# Substitutions in a nanobody directed at TP53RK-binding protein

The site on TP53RK-binding protein from Rhabditida places nonpolar helix surface beside a β-strand and a scattering of charged side chains. A binder therefore has to cover oily groups while accommodating backbone hydrogen bonds and charges of both signs. All structures here are computed, and the effects on binding are predictions that no experiment has checked.

Target sequence: MKSGTSRLFELLPDPYDISQRRFFRVCLFIDVKNAPELRQALVDGSVDAALIRPELVLEVFTLLAAANKAVHQAAHNRLSTRTLHSELLYSLSPDRNILEALLTFGIAEESRNLLVGIFDDESGEKMVEVAKKIDGKPVPMTILPQMADYERIKKIYKVKESEYNDETISDAIITRIATKDCI

Starting nanobody: QVQLQESGGGLVQAGGSLRVSCAASGRTSLIWRRAWFRQAPGKEREFLAAMDVILTTEYGDSVRGRFTISRDYAKNSVDLQLDGLRPEDTAVYYCAASRGRDLGLSAEDFDYWGQGTQVTVSS

A model of the two together, with the target as the first chain:
Amino acid sequence: MKSGTSRLFELLPDPYDISQRRFFRVCLFIDVKNAPELRQALVDGSVDAALIRPELVLEVFTLLAAANKAVHQAAHNRLSTRTLHSELLYSLSPDRNILEALLTFGIAEESRNLLVGIFDDESGEKMVEVAKKIDGKPVPMTILPQMADYERIKKIYKVKESEYNDETISDAIITRIATKDCI
Amino acid sequence: QVQLQESGGGLVQAGGSLRVSCAASGRTSLIWRRAWFRQAPGKEREFLAAMDVILTTEYGDSVRGRFTISRDYAKNSVDLQLDGLRPEDTAVYYCAASRGRDLGLSAEDFDYWGQGTQVTVSS
């Protein structure tokens, strides 16, 4: 896998506490042919990553907001799930049903596209190892919005008609992600 | 209708440090992401670092580990700390800002630009 295809982000969920900084590496794949094998690899632990359906992620900022929330929860010992990667999937969901969140946003048996997120992968070695197991083609992150299933996203997040333009739909989704655990 | 103004450039010896600042004024609520680029004579503008509204940062490979982007709340600025400077870091350093939430790293992906500040690193 070419290093220029994956993107490395540094998350800082508390601007006044730099010790909470975490690395988060992301790569987008298309033409994925082995989704069932990848799902099994999550179950048996041979893959330690967030394997996400990119069609349900409106844009990269949505993903980064969910990742930031997951890191914030970890920093305060308030994880709802067992791992930071599962917490990311949970954080993408607007509701509090963990199993439903994982089944909705996680890679499905029929998935042909895959968004991979890995925490603490500053060097990129973890992403390289995961990418070796993916029968698919890495592509630039900038195509992610073109893959969005807008109708399904609107339904999942219960987006109102007043929020349907490009700017307000993103804000509505981010708000629902950020405030989920405050209800 | 955003104005960006860089400051803090100057002359520094190799191995030295410098801090450049990017102040924003006008309709700053339009800004999703602020970034630093540089341009050496005869070269394309090079992405260095970006910070978005939730403080997520990204660095260019050539400067990772040496440069640090941060927010200065007192000045309402986004700053770039330049450490371990080398003569090849000599360039005009530009602040840029984006309204869009895409993650493009090319100069074309940014809507507003400052006039630049010169950083010169002597050997």

Residues are numbered sequentially along each chain, without an antibody numbering scheme. In the starting model, the binder's CDR2 meets target strand residues R7, F9 and E10 and helix residues F61, L64 and A65. CDR3 reaches the same strand, along with target E59, V60 and F61. Each mutant is made from, and compared with, the working design, meaning the best one so far.

## T57→K

With T57→K in CDR2, the binder is more likely to bind, by the model. Lysine keeps threonine's backbone hydrogen bond to target E10 and also lies against that residue, while binder T56 gains a hydrogen bond to target N68. A long, positive side chain plausibly suits its acidic neighbor, although no salt bridge appears. Binder L55 and Y59 lose contacts, but the substitution is carried forward.

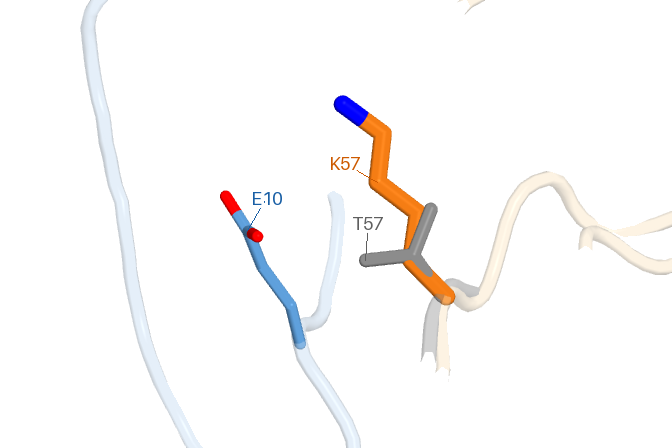
T57→K beside target E10, with the old side chain in gray, the new one in orange and target residues in blue. Here and below, any dashes link polar atoms that lie close in one sampled model; only those that persist from model to model count as bonds in the text.

## I54→L and L103→P

Combining I54→L in CDR2 with L103→P in CDR3 underperforms severely in silico. Previously, I54 covered target L64 and A65, while L103 touched target F9 and V60 and hydrogen-bonded through its backbone to R7. The mutant cannot be placed reliably. Both hydrophobic contacts may be disturbed, but their effects cannot be separated.

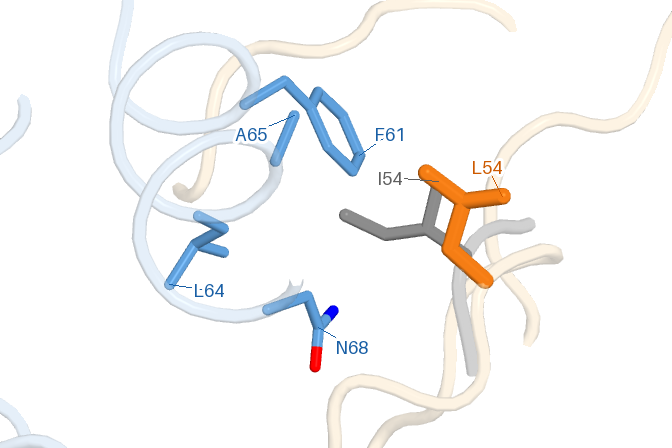
I54→L, laid onto the earlier design's pose, with target F61, L64, A65 and N68.

## L105→Y

The CDR3 substitution L105→Y makes binding much less likely, by the model. Leucine rests against target R7, and tyrosine keeps that contact while also reaching target G4. The contacts do not explain the loss, though the ring may be too bulky here.

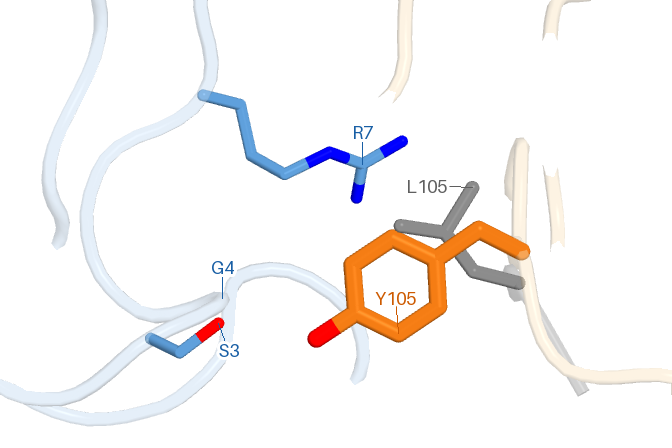
L105→Y with target S3, G4 and R7.

## L103→F

The L103→F mutant outperforms the working design in silico. Phenylalanine retains the backbone hydrogen bond to target R7 and the contacts with F9 and V60, and extends to target F61 and L64. The ring probably covers more of the nonpolar patch between strand and helix. F103 joins K57 in the working design.

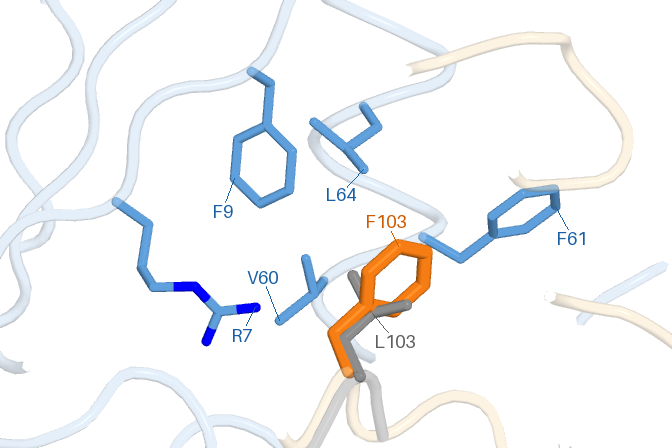
L103→F among target R7, F9, V60, F61 and L64.

## K57→D and R101→N

With K57→D in CDR2 and R101→N in CDR3, the binder is far less likely to bind, by the model. K57 lay against target E10, while R101 formed a salt bridge with target E59, hydrogen-bonded to the D166 backbone and touched S170. The mutant has no dependable modeled position. Removing positive charges from acidic surroundings and adding a negative one is a plausible cause, though neither substitution is isolated.

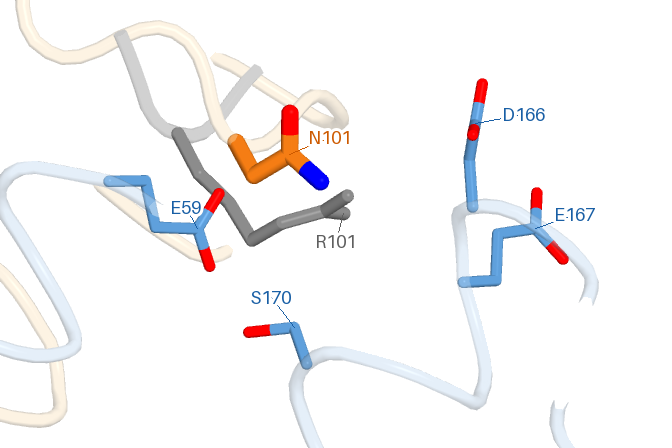
R101→N, laid onto the earlier design's pose, with target E59, D166, E167 and S170.

## D52→L and D102→Q

The pairing of D52→L in CDR2 and D102→Q in CDR3 underperforms in silico. D52 sat against target F61, whereas leucine only grazes F61 and L64. Glutamine gives up D102's faint contact with target V60 and T142. Binder I54 and T56 also lose helix contacts, so the added hydrophobicity appears to bring no tighter fit.

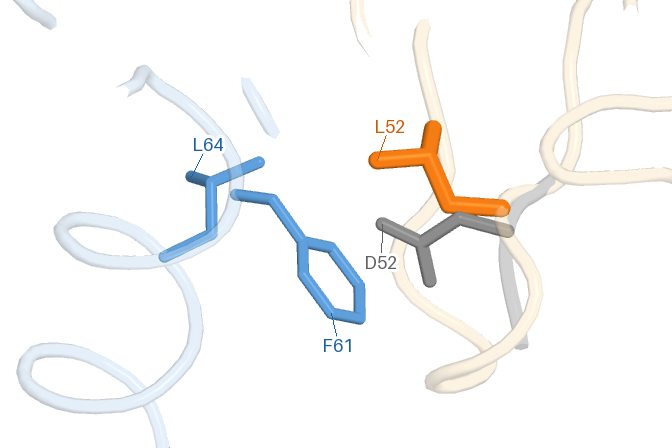
D52→L with target F61 and L64.

## R99→S and F103→P

Two CDR3 substitutions, R99→S and F103→P, leave the binder less likely to bind, by the model. Serine forfeits the salt bridge with target E167. Proline keeps the backbone hydrogen bond to target R7 and touches V60 and T142, but no longer reaches F9, F61 or L64. Either loss could account for the decline.

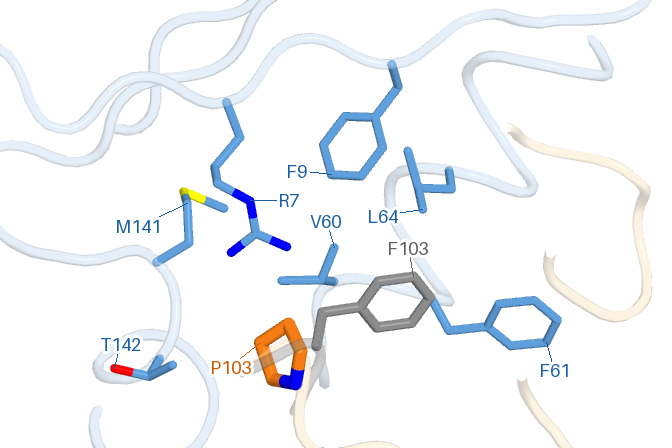
F103→P with target R7, F9, V60, F61, L64, M141 and T142.

## F103→D

On its own, F103→D underperforms by a wide margin in silico. Phenylalanine covered target F9, V60, F61 and L64, and with aspartate the model finds no convincing arrangement of the complex. Burying a short, charged group among these nonpolar residues would probably cost hydration without compensation.

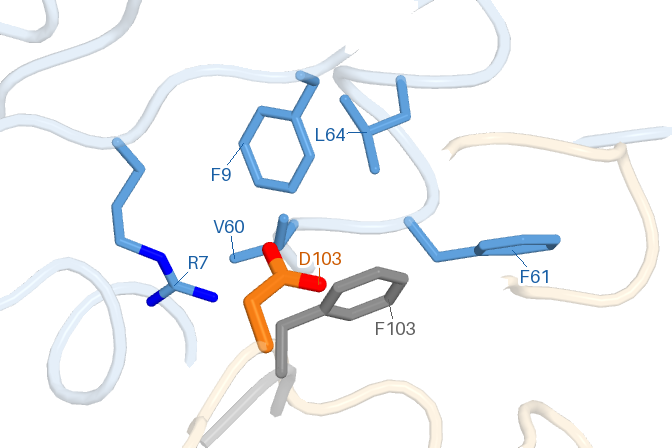
F103→D, laid onto the earlier design's pose, with target R7, F9, V60, F61 and L64.

## L55→F

The L55→F mutant in CDR2 performs about as well as the working design in silico. Leucine only brushes target E10 and L12, while phenylalanine settles against L12. Binder R101 gains contacts and T56 loses its hydrogen bond to target N68, so the changes may cancel. L55 is retained.

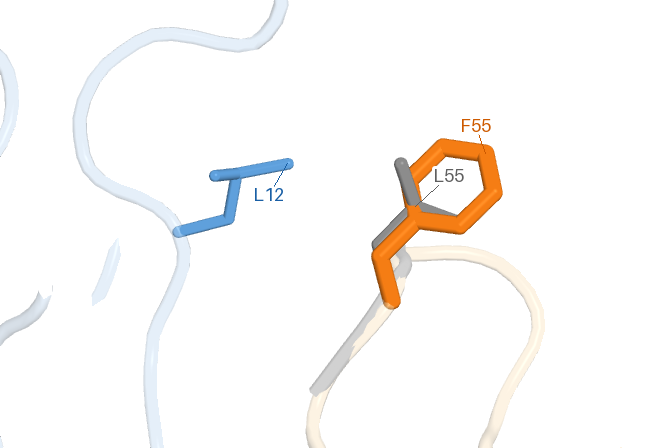
L55→F beside target L12.

## W32→N and F103→W

Together, W32→N in CDR1 and F103→W in CDR3 make the binder more likely to bind, by the model. Asparagine loses W32's contact with target F61. W103 keeps phenylalanine's backbone hydrogen bond to target R7 and its contacts with F9, V60, F61 and L64. The larger ring may fill this patch more fully, but it gains no new partner, and neither substitution can be credited alone. Both enter the working design.

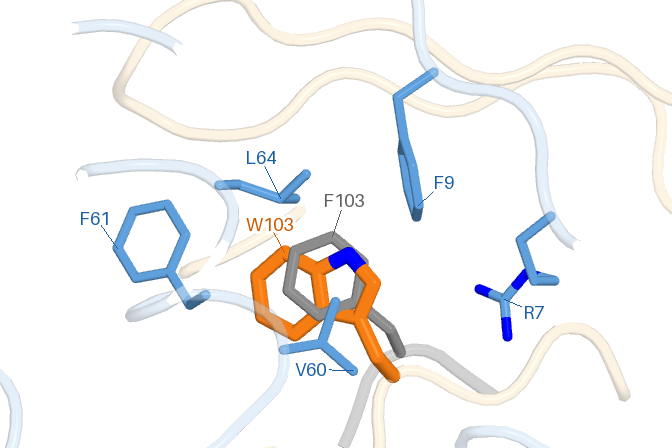
F103→W among target R7, F9, V60, F61 and L64.

## W103→M

In silico, W103→M underperforms the working design. Methionine preserves the hydrogen bond to target R7 and touches F9 and V60, but misses F61 and L64, as leucine did. Binder R101 also trades its salt bridge with target E59 for one with D171. The result suggests that this patch prefers a broad aromatic face to a flexible nonpolar chain.

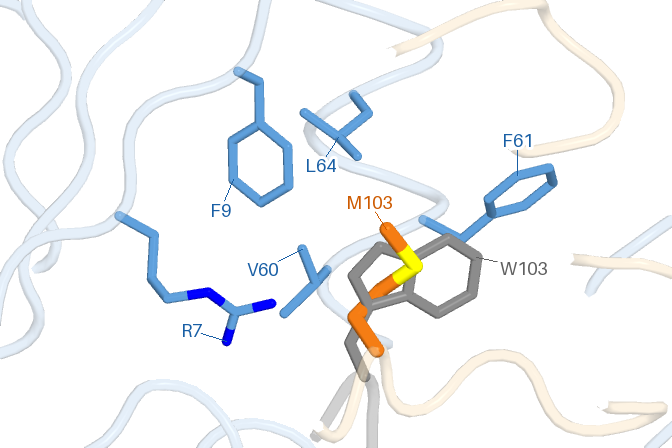
W103→M with target R7, F9, V60, F61 and L64.

## L105→W

The model rates L105→W as much less likely to bind. Tryptophan lies against target R7 just as leucine does, so the contacts offer no explanation. Tyrosine fared similarly, which suggests that this position accommodates large rings poorly.

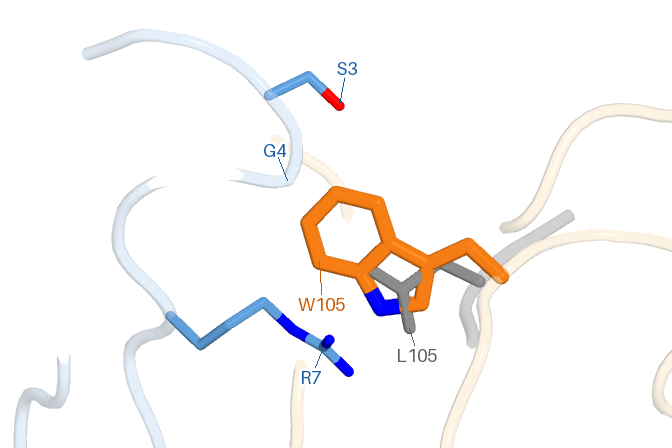
L105→W with target S3, G4 and R7.

## E58→V

The CDR2 substitution E58→V underperforms sharply in silico. Glutamate touches target R7 and F9 and forms a salt bridge with R7, whereas valine keeps only the F9 contact. Binder W103 also loses contact with target F61. The charge pair is probably important, since new contacts from binder I54 and R101 do not compensate.

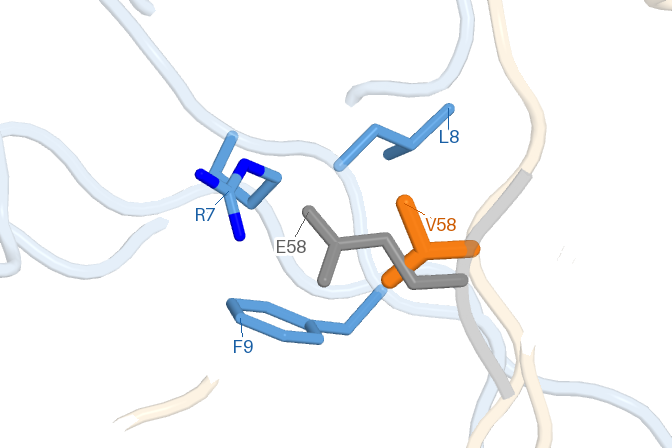
E58→V with target R7, L8 and F9.

## K57→Y

With K57→Y, binding becomes far less likely, by the model. Lysine lay along target E10 and shared a backbone hydrogen bond with it, but the tyrosine mutant cannot be positioned with confidence. Lost charge alone seems insufficient as a cause, because neutral threonine supported that bond. The ring may crowd the strand.

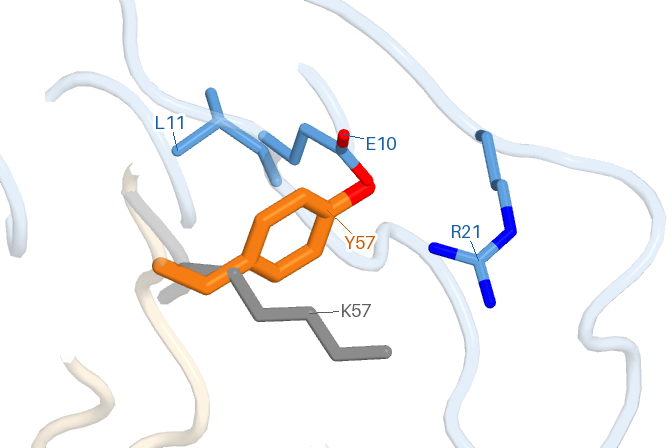
K57→Y, laid onto the earlier design's pose, with target E10, L11 and R21.

## G104→I

The G104→I mutant in CDR3 underperforms heavily in silico. Glycine makes only glancing contact with target T142, and isoleucine leaves the placement of the binder uncertain. Glycine may provide clearance, or a backbone conformation that positions the neighboring W103.

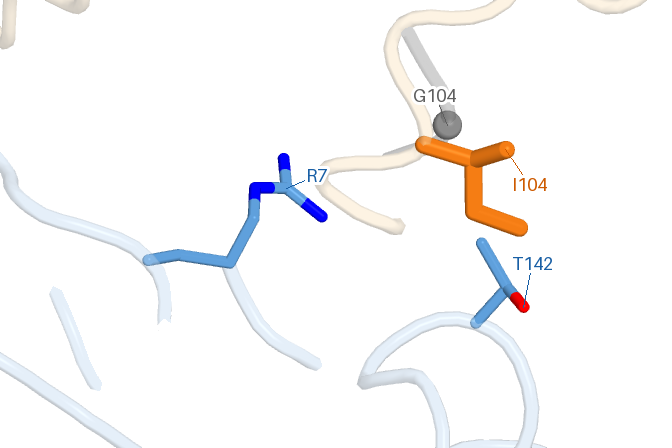
G104→I, laid onto the earlier design's pose, with target R7 and T142.

## V53→P and G104→N

A binder carrying V53→P in CDR2 and G104→N in CDR3 is much less likely to bind, by the model. Proline keeps valine's contact with target F61, and asparagine makes fuller contact with target T142, while binder R101 switches its salt bridge from target E59 to D171. The outcome fits a need for glycine at 104, although proline could also distort CDR2.

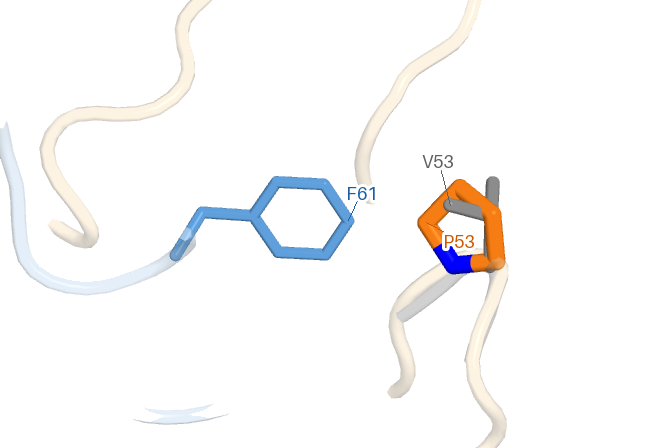
V53→P beside target F61.

## The final design and what the target favors

The best design overall carries W32→N, T57→K and L103→W. It far outperforms the starting nanobody in silico, and its interface is predicted with confidence.

Final nanobody: QVQLQESGGGLVQAGGSLRVSCAASGRTSLINRRAWFRQAPGKEREFLAAMDVILTKEYGDSVRGRFTISRDYAKNSVDLQLDGLRPEDTAVYYCAASRGRDWGLSAEDFDYWGQGTQVTVSS

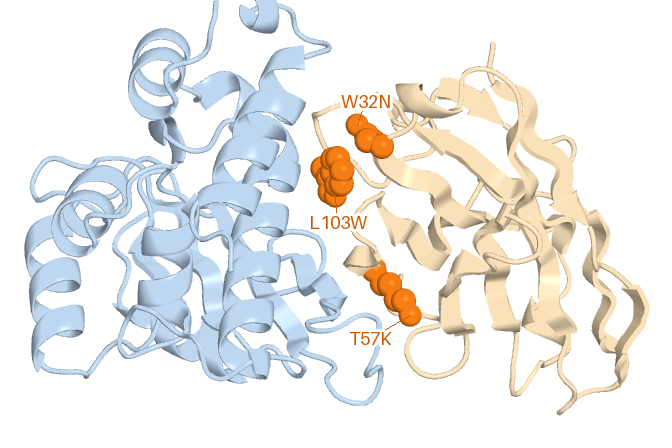
The final complex, with the target in pale blue, the binder in pale orange and side chains that differ from the start as orange spheres.

The predictions favor a large aromatic side chain at binder position 103, spanning target F9, V60, F61 and L64 while its backbone hydrogen-bonds to R7. Along the strand, they favor binder E58 paired with target R7, and lysine at 57 beside target E10. Binder V53 and I54 cover the helix, and R101 pairs with target E59, although these positions change only in double mutants and their individual importance is uncertain. Position 55 accepts leucine or phenylalanine, and the contact made by binder W32 appears dispensable when W103 is present.

The models favor keeping glycine at binder position 104 and leucine at 105. They argue against charged or nonaromatic residues at 103, loss of the acid at 58, tyrosine at 57 and large rings at 105. Added aromatic bulk is predicted to pay off at the nonpolar patch between strand and helix, but not at the other positions tried.